The surface that the binder covered was rich in arginine and lysine. It ran across helices, strands and loops of a MarR-family DNA-binding transcriptional regulator from Erythrobacteraceae.

The target sequence: MDAMIGAKTNRLFKALQTAVEELGPNLPPRQLMALLLIAEADRVGSPIGVRDIDRALGDLPNGSASKLLKTMMHTEGPRKAGVANTVISERDPTDLRRYTLTLTPKGRQIVEKVLRHL

The starting design, a helical minibinder of 84 residues: SAELERKADERYDYLMSVLPGEPRGLAVSDIFEAIAEGDKSEEDLKEMADNAVDDFFEDPSLSKEEVKRIAREYVIAILKEKAQ

Here is the predicted structure of the unmutated complex.
């Protein structure tokens, strides 16, 4: 019982440690959660949008899900932020007022490294 | 109605022109999808519109308050379109 809890604790610690190393020491937990939600949607081929992120994270101020995703989508400039260029949006071909979210190659690699510990 | 759709499209086009880059599409999509879900009050949607402008608007040559007015009008236009 205690040994099983200890093993789970160590695996989770290493996964989070990897996330911080790859994404930055000031990584908000909700950005990691957003990455994981997008990764799972990407893996199963199911469209995911900003409202799905908002709903899953819960109790966010109005409009804060898109704000949270904003820094993860930056692709230009001298920024060395670890979360930058991990997410991309594309227009939904069935409704041009909607956007879907996917991981970039950088985002996929990081999530893969994190998940290897679990 | 065609007039309601035209009003919504005009406001959409304006917001897409004044909010920056790919993240602007995300903020406008957030508002549209929130209205489609139907679980936010009109007051919450207007707050959402204000927050989108505060978070994404970067053009110093335009009035932020005017952009907020148009973002709130977009909310109203989509609500009316949906009610039809």
């Amino acid at each position: 019982m205690d040994a099983m809890i200890g093993a789970k604790t160590n695996r989770l610690f290493k996964a989070l440690q990897t996330a911080v190393e790859e994404l930055g020491p000031n990584l908000p937990p909700r950005q990691l959660m957003a990455l994981l939600l997008i990764a799972e949607a990407d893996r199963v081929g199911s469209p995911i949008g900003v409202r799905d992120i908002d709903r899953a994270l819960g109790d966010l101020p109005n409009g804060s899900a898109s704000k949270l995703l904003k820094t993860m989508m930056h692709t230009e400039g001298p920024r060395k932020a670890g979360v930058a260029n991990t997410v991309i949006s594309e227009r939904d071909p069935t409704d041009l007022r909607r956007y879907t979210l996917t991981l970039t190659p950088k985002g996929r690699q990081i999530v893969e490294k994190v998940l290897r510990h679990l | 109605s065609a007039e309601l759709e035209r009003k919504a499209d005009e406001r959409y086009d304006y917001l897409m022109s004044v909010l920056p880059g790919e993240p602007r599409g995300l903020a406008v999509s957030d508002i549209f999808e929130a209205i489609a879900e139907g679980d936010k009050s009109e007051e919450d949607l207007k707050e959402m519109a204000d927050n989108a402008v505060d978070d994404f608007f970067e053009d110093p040559s335009l009035s932020k308050e005017e952009v907020k007015r148009i973002a709130r009008e977009y909310v109203i236009a989509i609500l009316k379109e949906k009610a039809q």

The target's helices presented R51, R55, K67 and K70 beside the nonpolar V50, L69 and M73, while a loop carried R97 and R98 toward the strand holding Y99. Every structure and outcome here was computed, and none was measured. Each trial mutated the running best binder and was compared with it.

## Trial 1: D30A

D30A, in the binder's second helix, was predicted to be harmless but no gain, so the starting design stayed. Alanine still touched target V50 but gave up a salt bridge to R51 and a hydrogen bond to S66. Binder E33 and D39 made new contacts with R51, perhaps compensating.

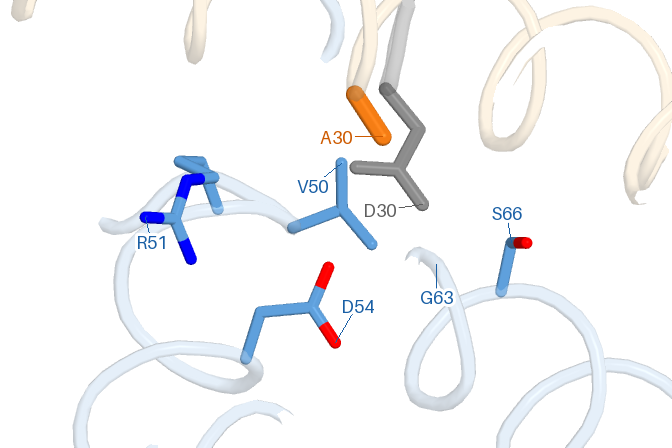
D30A beside target V50, R51 and S66, with the old side chain gray, the new one orange and target residues blue. Only one of the repeated predictions is pictured each time, with dashes for its possible hydrogen bonds; the discussion ignores those that don't recur across predictions.

## Trial 2: Y12Q and P23A

With Y12Q and P23A, in the first and second helices, the modelled interface improved, giving a new running best. Glutamine lost tyrosine's hydrogen bond to target R91 but still lay against R97, and alanine, like proline, touched K70. Binder E5 and E47 gained hydrogen bonds to target R97 and N62. Neither mutation could be credited alone.

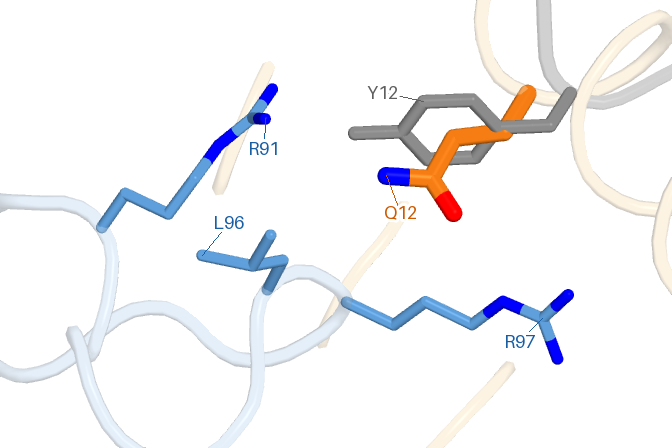
Y12Q with target R91, L96 and R97.

## Trial 3: E33A

E33A, in the second helix, lowered predicted affinity and was dropped. Glutamate had rested against target R51 and R98, forming a salt bridge with R98; alanine reached only R51. An acid between these arginines probably mattered.

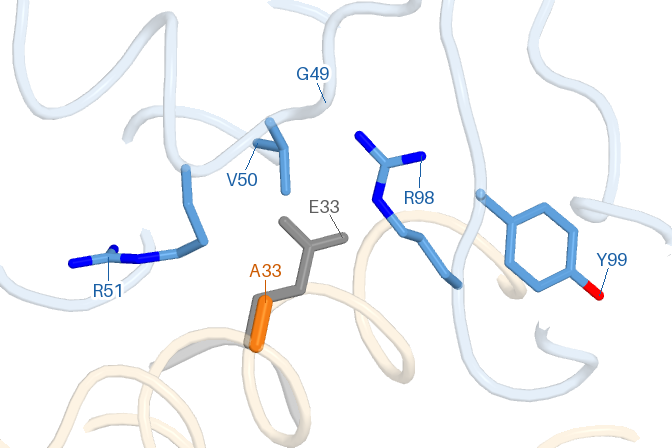
E33A with target R51, R98 and Y99.

## Trial 4: M48L

M48L, in the third helix, scored above the running best and replaced it. Leucine sat against target N62 just as methionine had, so that contact explained little. Elsewhere, binder F32 reached target D95, and E33 hydrogen-bonded to the backbone of R51.

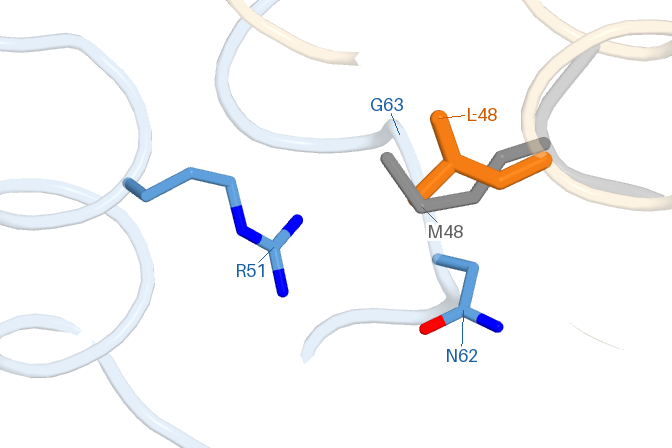
M48L with target R51, N62 and G63.

## Trial 5: F32Y and E81V

F32Y in the second helix and E81V in the fourth made the binder far more likely to bind, by the model, and both were kept. Tyrosine retained the ring's contacts with target D95 and R97, reached R98, and added a hydrogen bond to D95, a natural partner for its hydroxyl. Valine gave up a salt bridge to R97, but binder E5 formed one instead. The mutations' separate shares were unknown.

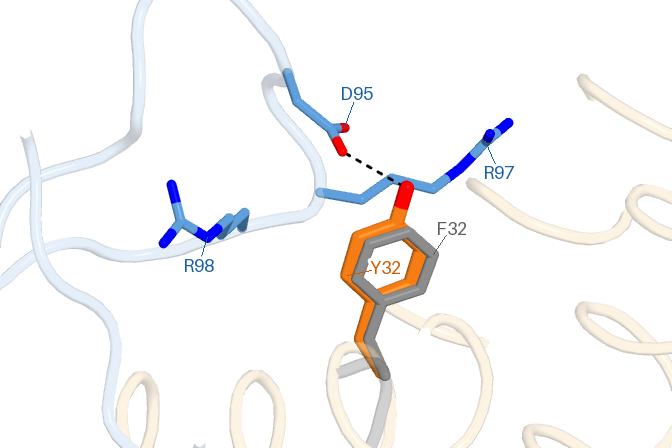
F32Y with target D95, R97 and R98.

## Trial 6: E22P and K82R

E22P, in the loop before the second helix, and K82R, in the fourth helix, left predicted affinity about level and were not adopted. Glutamate had touched target H74 and hydrogen-bonded to T75, whereas proline only grazed that region. Position 82 made no lasting contact either way. A new salt bridge from binder D13 to target R91 may have offset the loss.

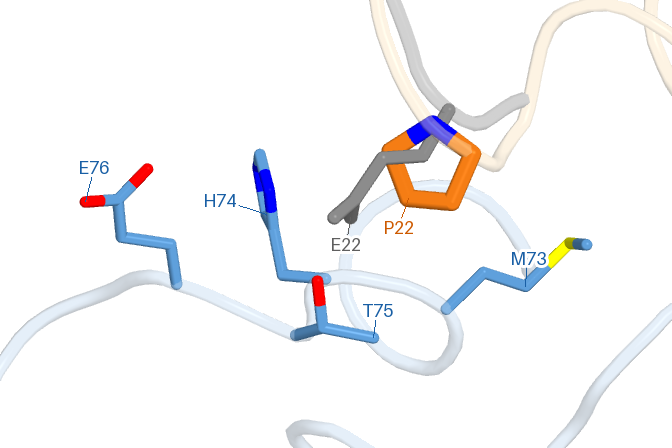
E22P with target M73, H74 and T75.

## Trial 7: F56Y

The third-helix mutation F56Y was predicted to be very harmful and was discarded. Tyrosine lay against target S66 and K70, as phenylalanine had, and even added hydrogen bonds to S66. Binder Q12 and A23, however, lost contacts with target R97 and M73. Perhaps making room for the hydroxyl shifted the binder.

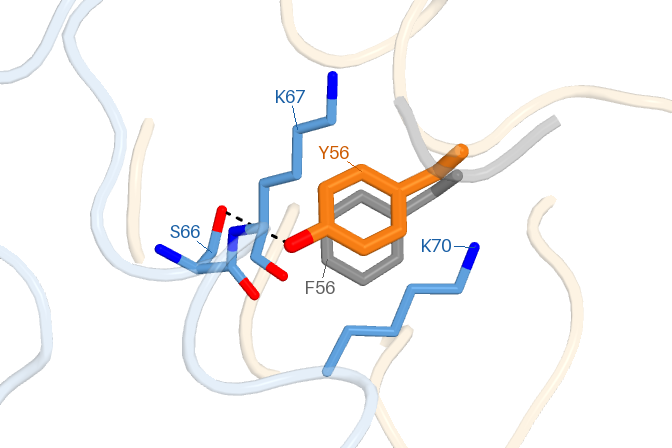
F56Y with target S66, K67 and K70.

## Trial 8: E22P, E65A and Y74L

Combining E22P with E65A and Y74L, both in the fourth helix, scored below the running best, which stayed. Proline again lost the hydrogen bonds to target T75, and binder L26 slipped off target V50 and S66. Positions 65 and 74 had no stable target contacts, though indirect effects remained possible.

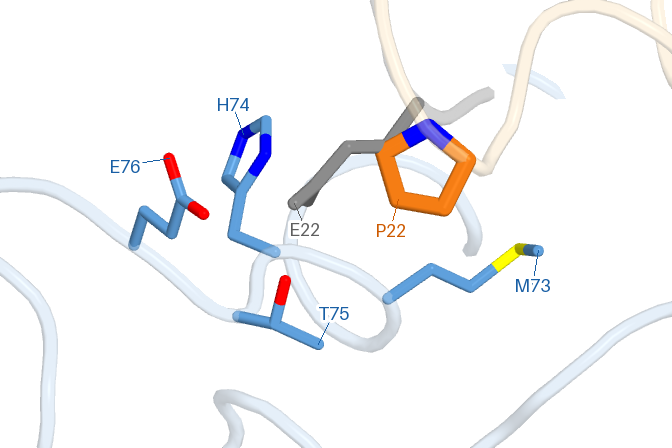
E22P with target M73, H74, T75 and E76.

## Trial 9: E22A

Under E22A the modelled interface deteriorated, and glutamate was retained. Alanine lost the contacts with target H74 and T75, merely brushing M73 and S89. This lone mutation suggested that glutamate's hydrogen bonds were useful, although the design in trial 6 had managed without them.

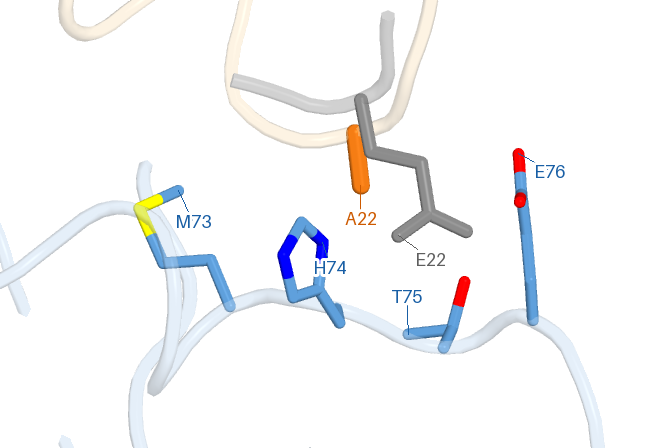
E22A with target M73, H74 and T75.

## Trial 10: S17G, P20S and I31L

Predicted affinity rose with S17G in the first helix, P20S in the following loop and I31L in the second helix, and this became the running best. None of these positions held a lasting target contact, before or after. Binder L26 traded packing against target V50 and S66 for contact with S89 and a backbone hydrogen bond to S66, while E22 reached M73. The binder may have settled differently, but the contacts singled out no mutation.

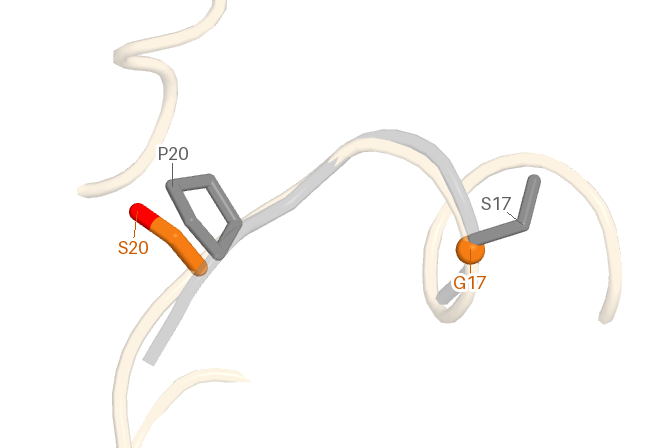
S17G and P20S, with no target residue near enough to draw.

## Trial 11: E22P and F57L

E22P with F57L, in the loop after the third helix, scored far below the running best and was set aside. Proline kept contact with target M73 but lost the hydrogen bonds to T75. Neither residue at 57 engaged the target, so phenylalanine may have been supporting the binder's own fold.

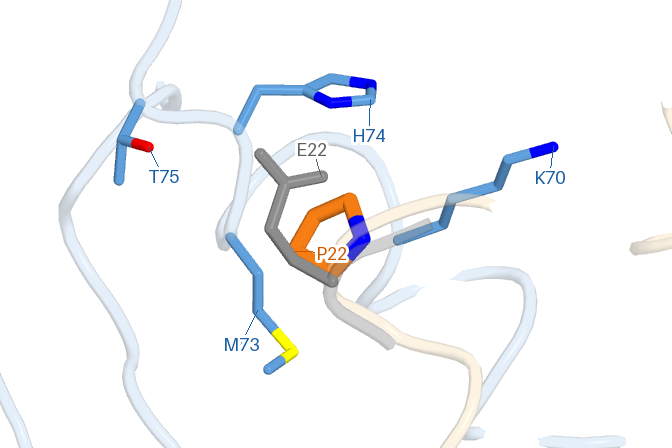
E22P with target K70, M73 and T75.

## Trial 12: S29K and L48F

S29K and L48F, in the second and third helices, were predicted to be harmful and were not kept. Serine had hydrogen-bonded to the backbone of target Y99. Lysine lost that bond and brought positive charge beside R97, which lost contacts with binder E5 and Q12. Phenylalanine touched target G63 as well as N62, and its share of the outcome was unclear.

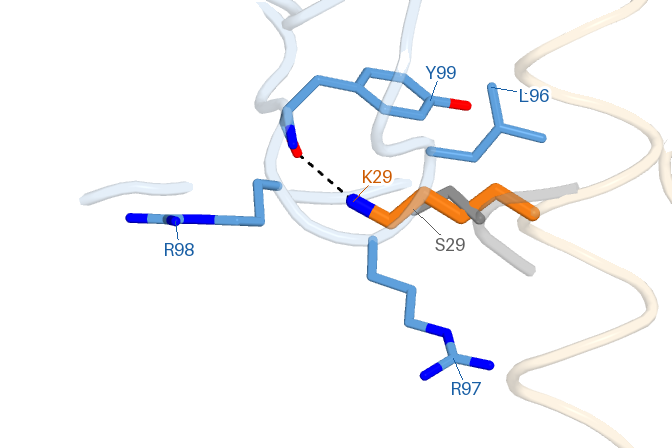
S29K with target L96, R97, R98 and Y99.

## Trial 13: A23R

A23R, in the second helix, left the binder far less likely to bind, by the model, so alanine stayed. Alanine had fitted against target K70, but the variant could not be placed reliably. A long, positive side chain would plausibly crowd and repel that lysine.

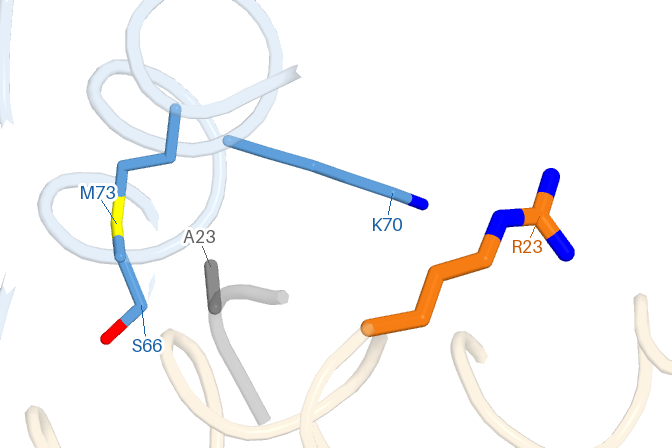
A23R laid onto the earlier design's pose, with target S66, K70 and M73.

## Trial 14: E22P and Y74L

Predicted affinity fell sharply with E22P and Y74L, and both were dropped. Proline lost its hold on target M73 and T75, and leucine lost tyrosine's faint contact with R97. Binder E5 also let go of R97. The blame could not be divided between the mutations.

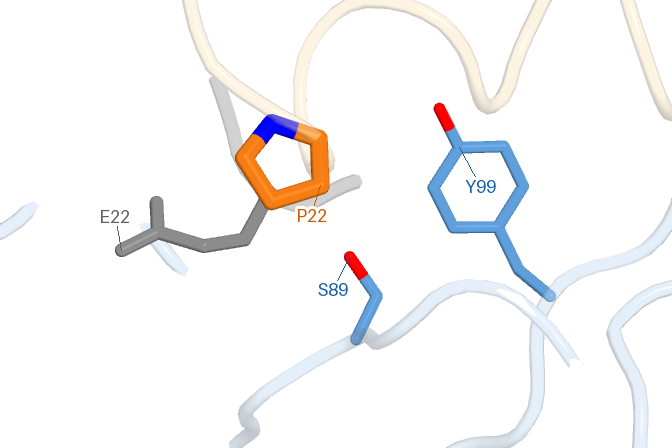
E22P with target S89 and Y99, the old binder laid onto the new pose.

## Trial 15: S29F

With S29F the modelled interface deteriorated severely, and serine was kept. The ring touched target R91, R97 and Y99 but could not hydrogen-bond to the Y99 backbone. As with lysine here, binder E5 and Q12 lost contacts with R97, suggesting that bulk disturbed their grip.

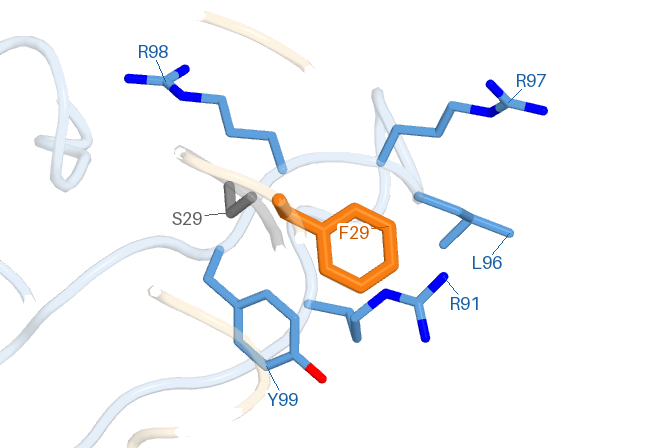
S29F with target R91, R97 and Y99.

## Trial 16: A8K and F57L

A8K, in the first helix, together with F57L scored far below the running best and was rejected. Alanine had just reached target R97, and no trustworthy arrangement emerged for the variant. Lysine might have repelled R97, but F57L had also featured in the steep drop of trial 11.

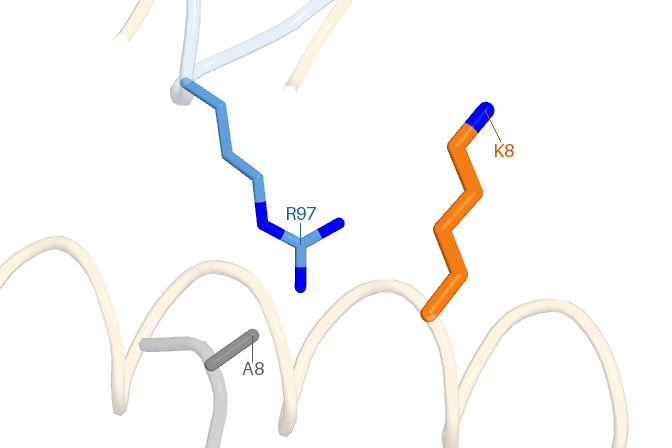
A8K laid onto the earlier design's pose, with target R97.

## Trial 17: S29P and Y32R

The pair S29P and Y32R was predicted to be strongly harmful and went no further. The model found no dependable placement. Serine and tyrosine had hydrogen-bonded to target Y99 and D95, respectively. Proline could have distorted the second helix, and arginine would have faced target R97 and R98.

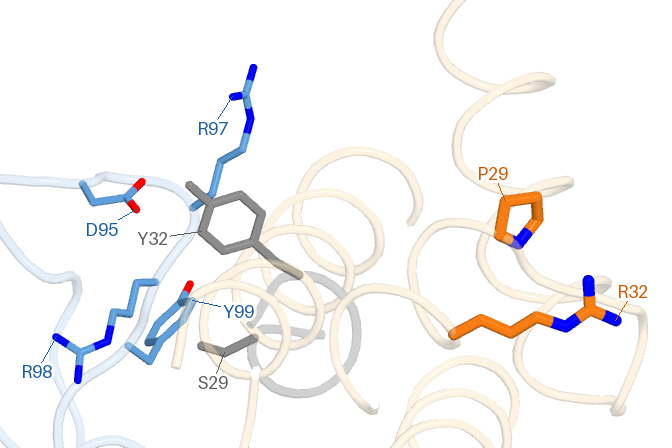
Y32R and S29P laid onto the earlier design's pose, with target D95, R97, R98 and Y99.

## Trial 18: R11L

R11L, in the first helix, scored about level with the running best, which remained. Neither side chain had a lasting target contact, consistent with a position outside the interface.

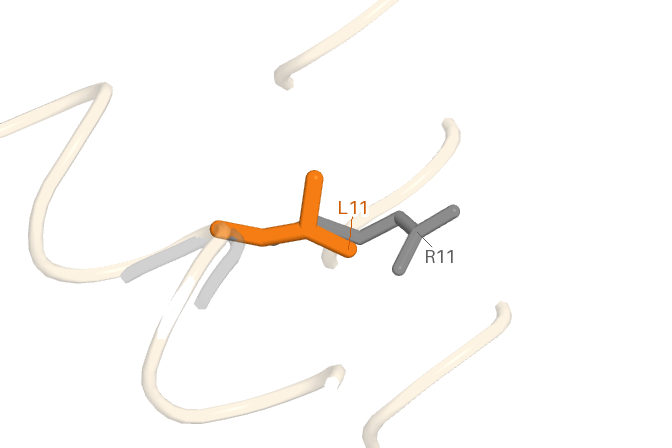
R11L, with no target residue close enough to show.

## Trial 19: A27R and Y74F

A27R in the second helix and Y74F in the fourth sent predicted affinity steeply down, and neither was retained. The original residues had lightly touched target S66 and R97, respectively, and the variant's placement was uncertain. Arginine may have been too large and positive for this spot, though Y74F could also have contributed.

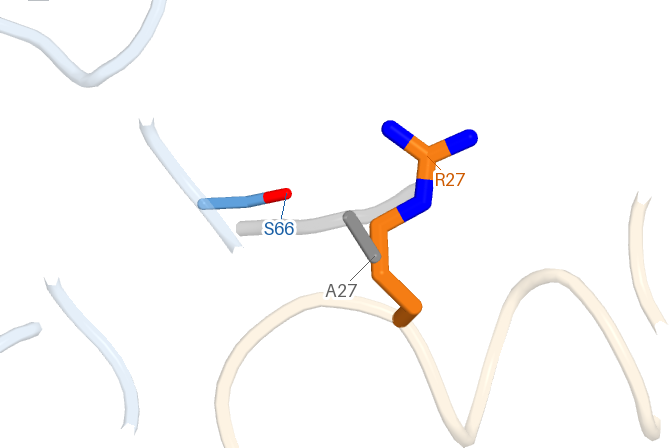
A27R laid onto the earlier design's pose, with target S66.

## What the target wanted

The best design overall came from trial 10: SAELERKADERQDYLMGVLSGEARGLAVSDLYEAIAEGDKSEEDLKELADNAVDDFFEDPSLSKEEVKRIAREYVIAILKVKAQ

It carried Y12Q, S17G, P20S, P23A, I31L, F32Y, M48L and E81V, scored far above the start, and had a confidently predicted interface.

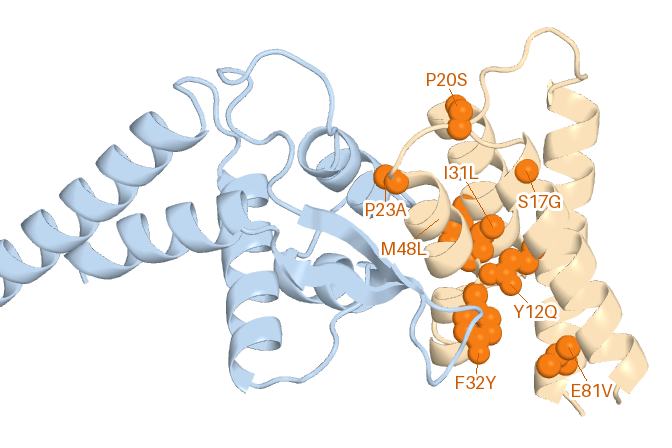
The whole final complex, with the target pale blue, the binder pale orange and side chains that differ from the start as orange spheres.

The predictions favored acids facing the target's basic residues: binder E5 and D9 at R97, E33 at R98, E37 at R51 and R55, and D55 at K67. Of these, only E33 was tested, and removing it hurt, whereas nearby D30 was dispensable in the starting design.

Binder L26 supplied nonpolar packing against target L69, M73 and L101. Around it, the predictions favored glutamate at 22 for target T75, a small serine at 29 for the Y99 backbone, and phenylalanine at 56 against S66 and K70. They also preferred leucine at 48 and, as part of a paired change, tyrosine at 32 beside target D95.

The predictions argued against bulk at binder position 29, a hydroxyl at 56 and arginine at 23. More tentatively, because those mutations came in pairs, they discouraged positive charge at 8, 27, 29 and 32, and replacing F57 or Y74.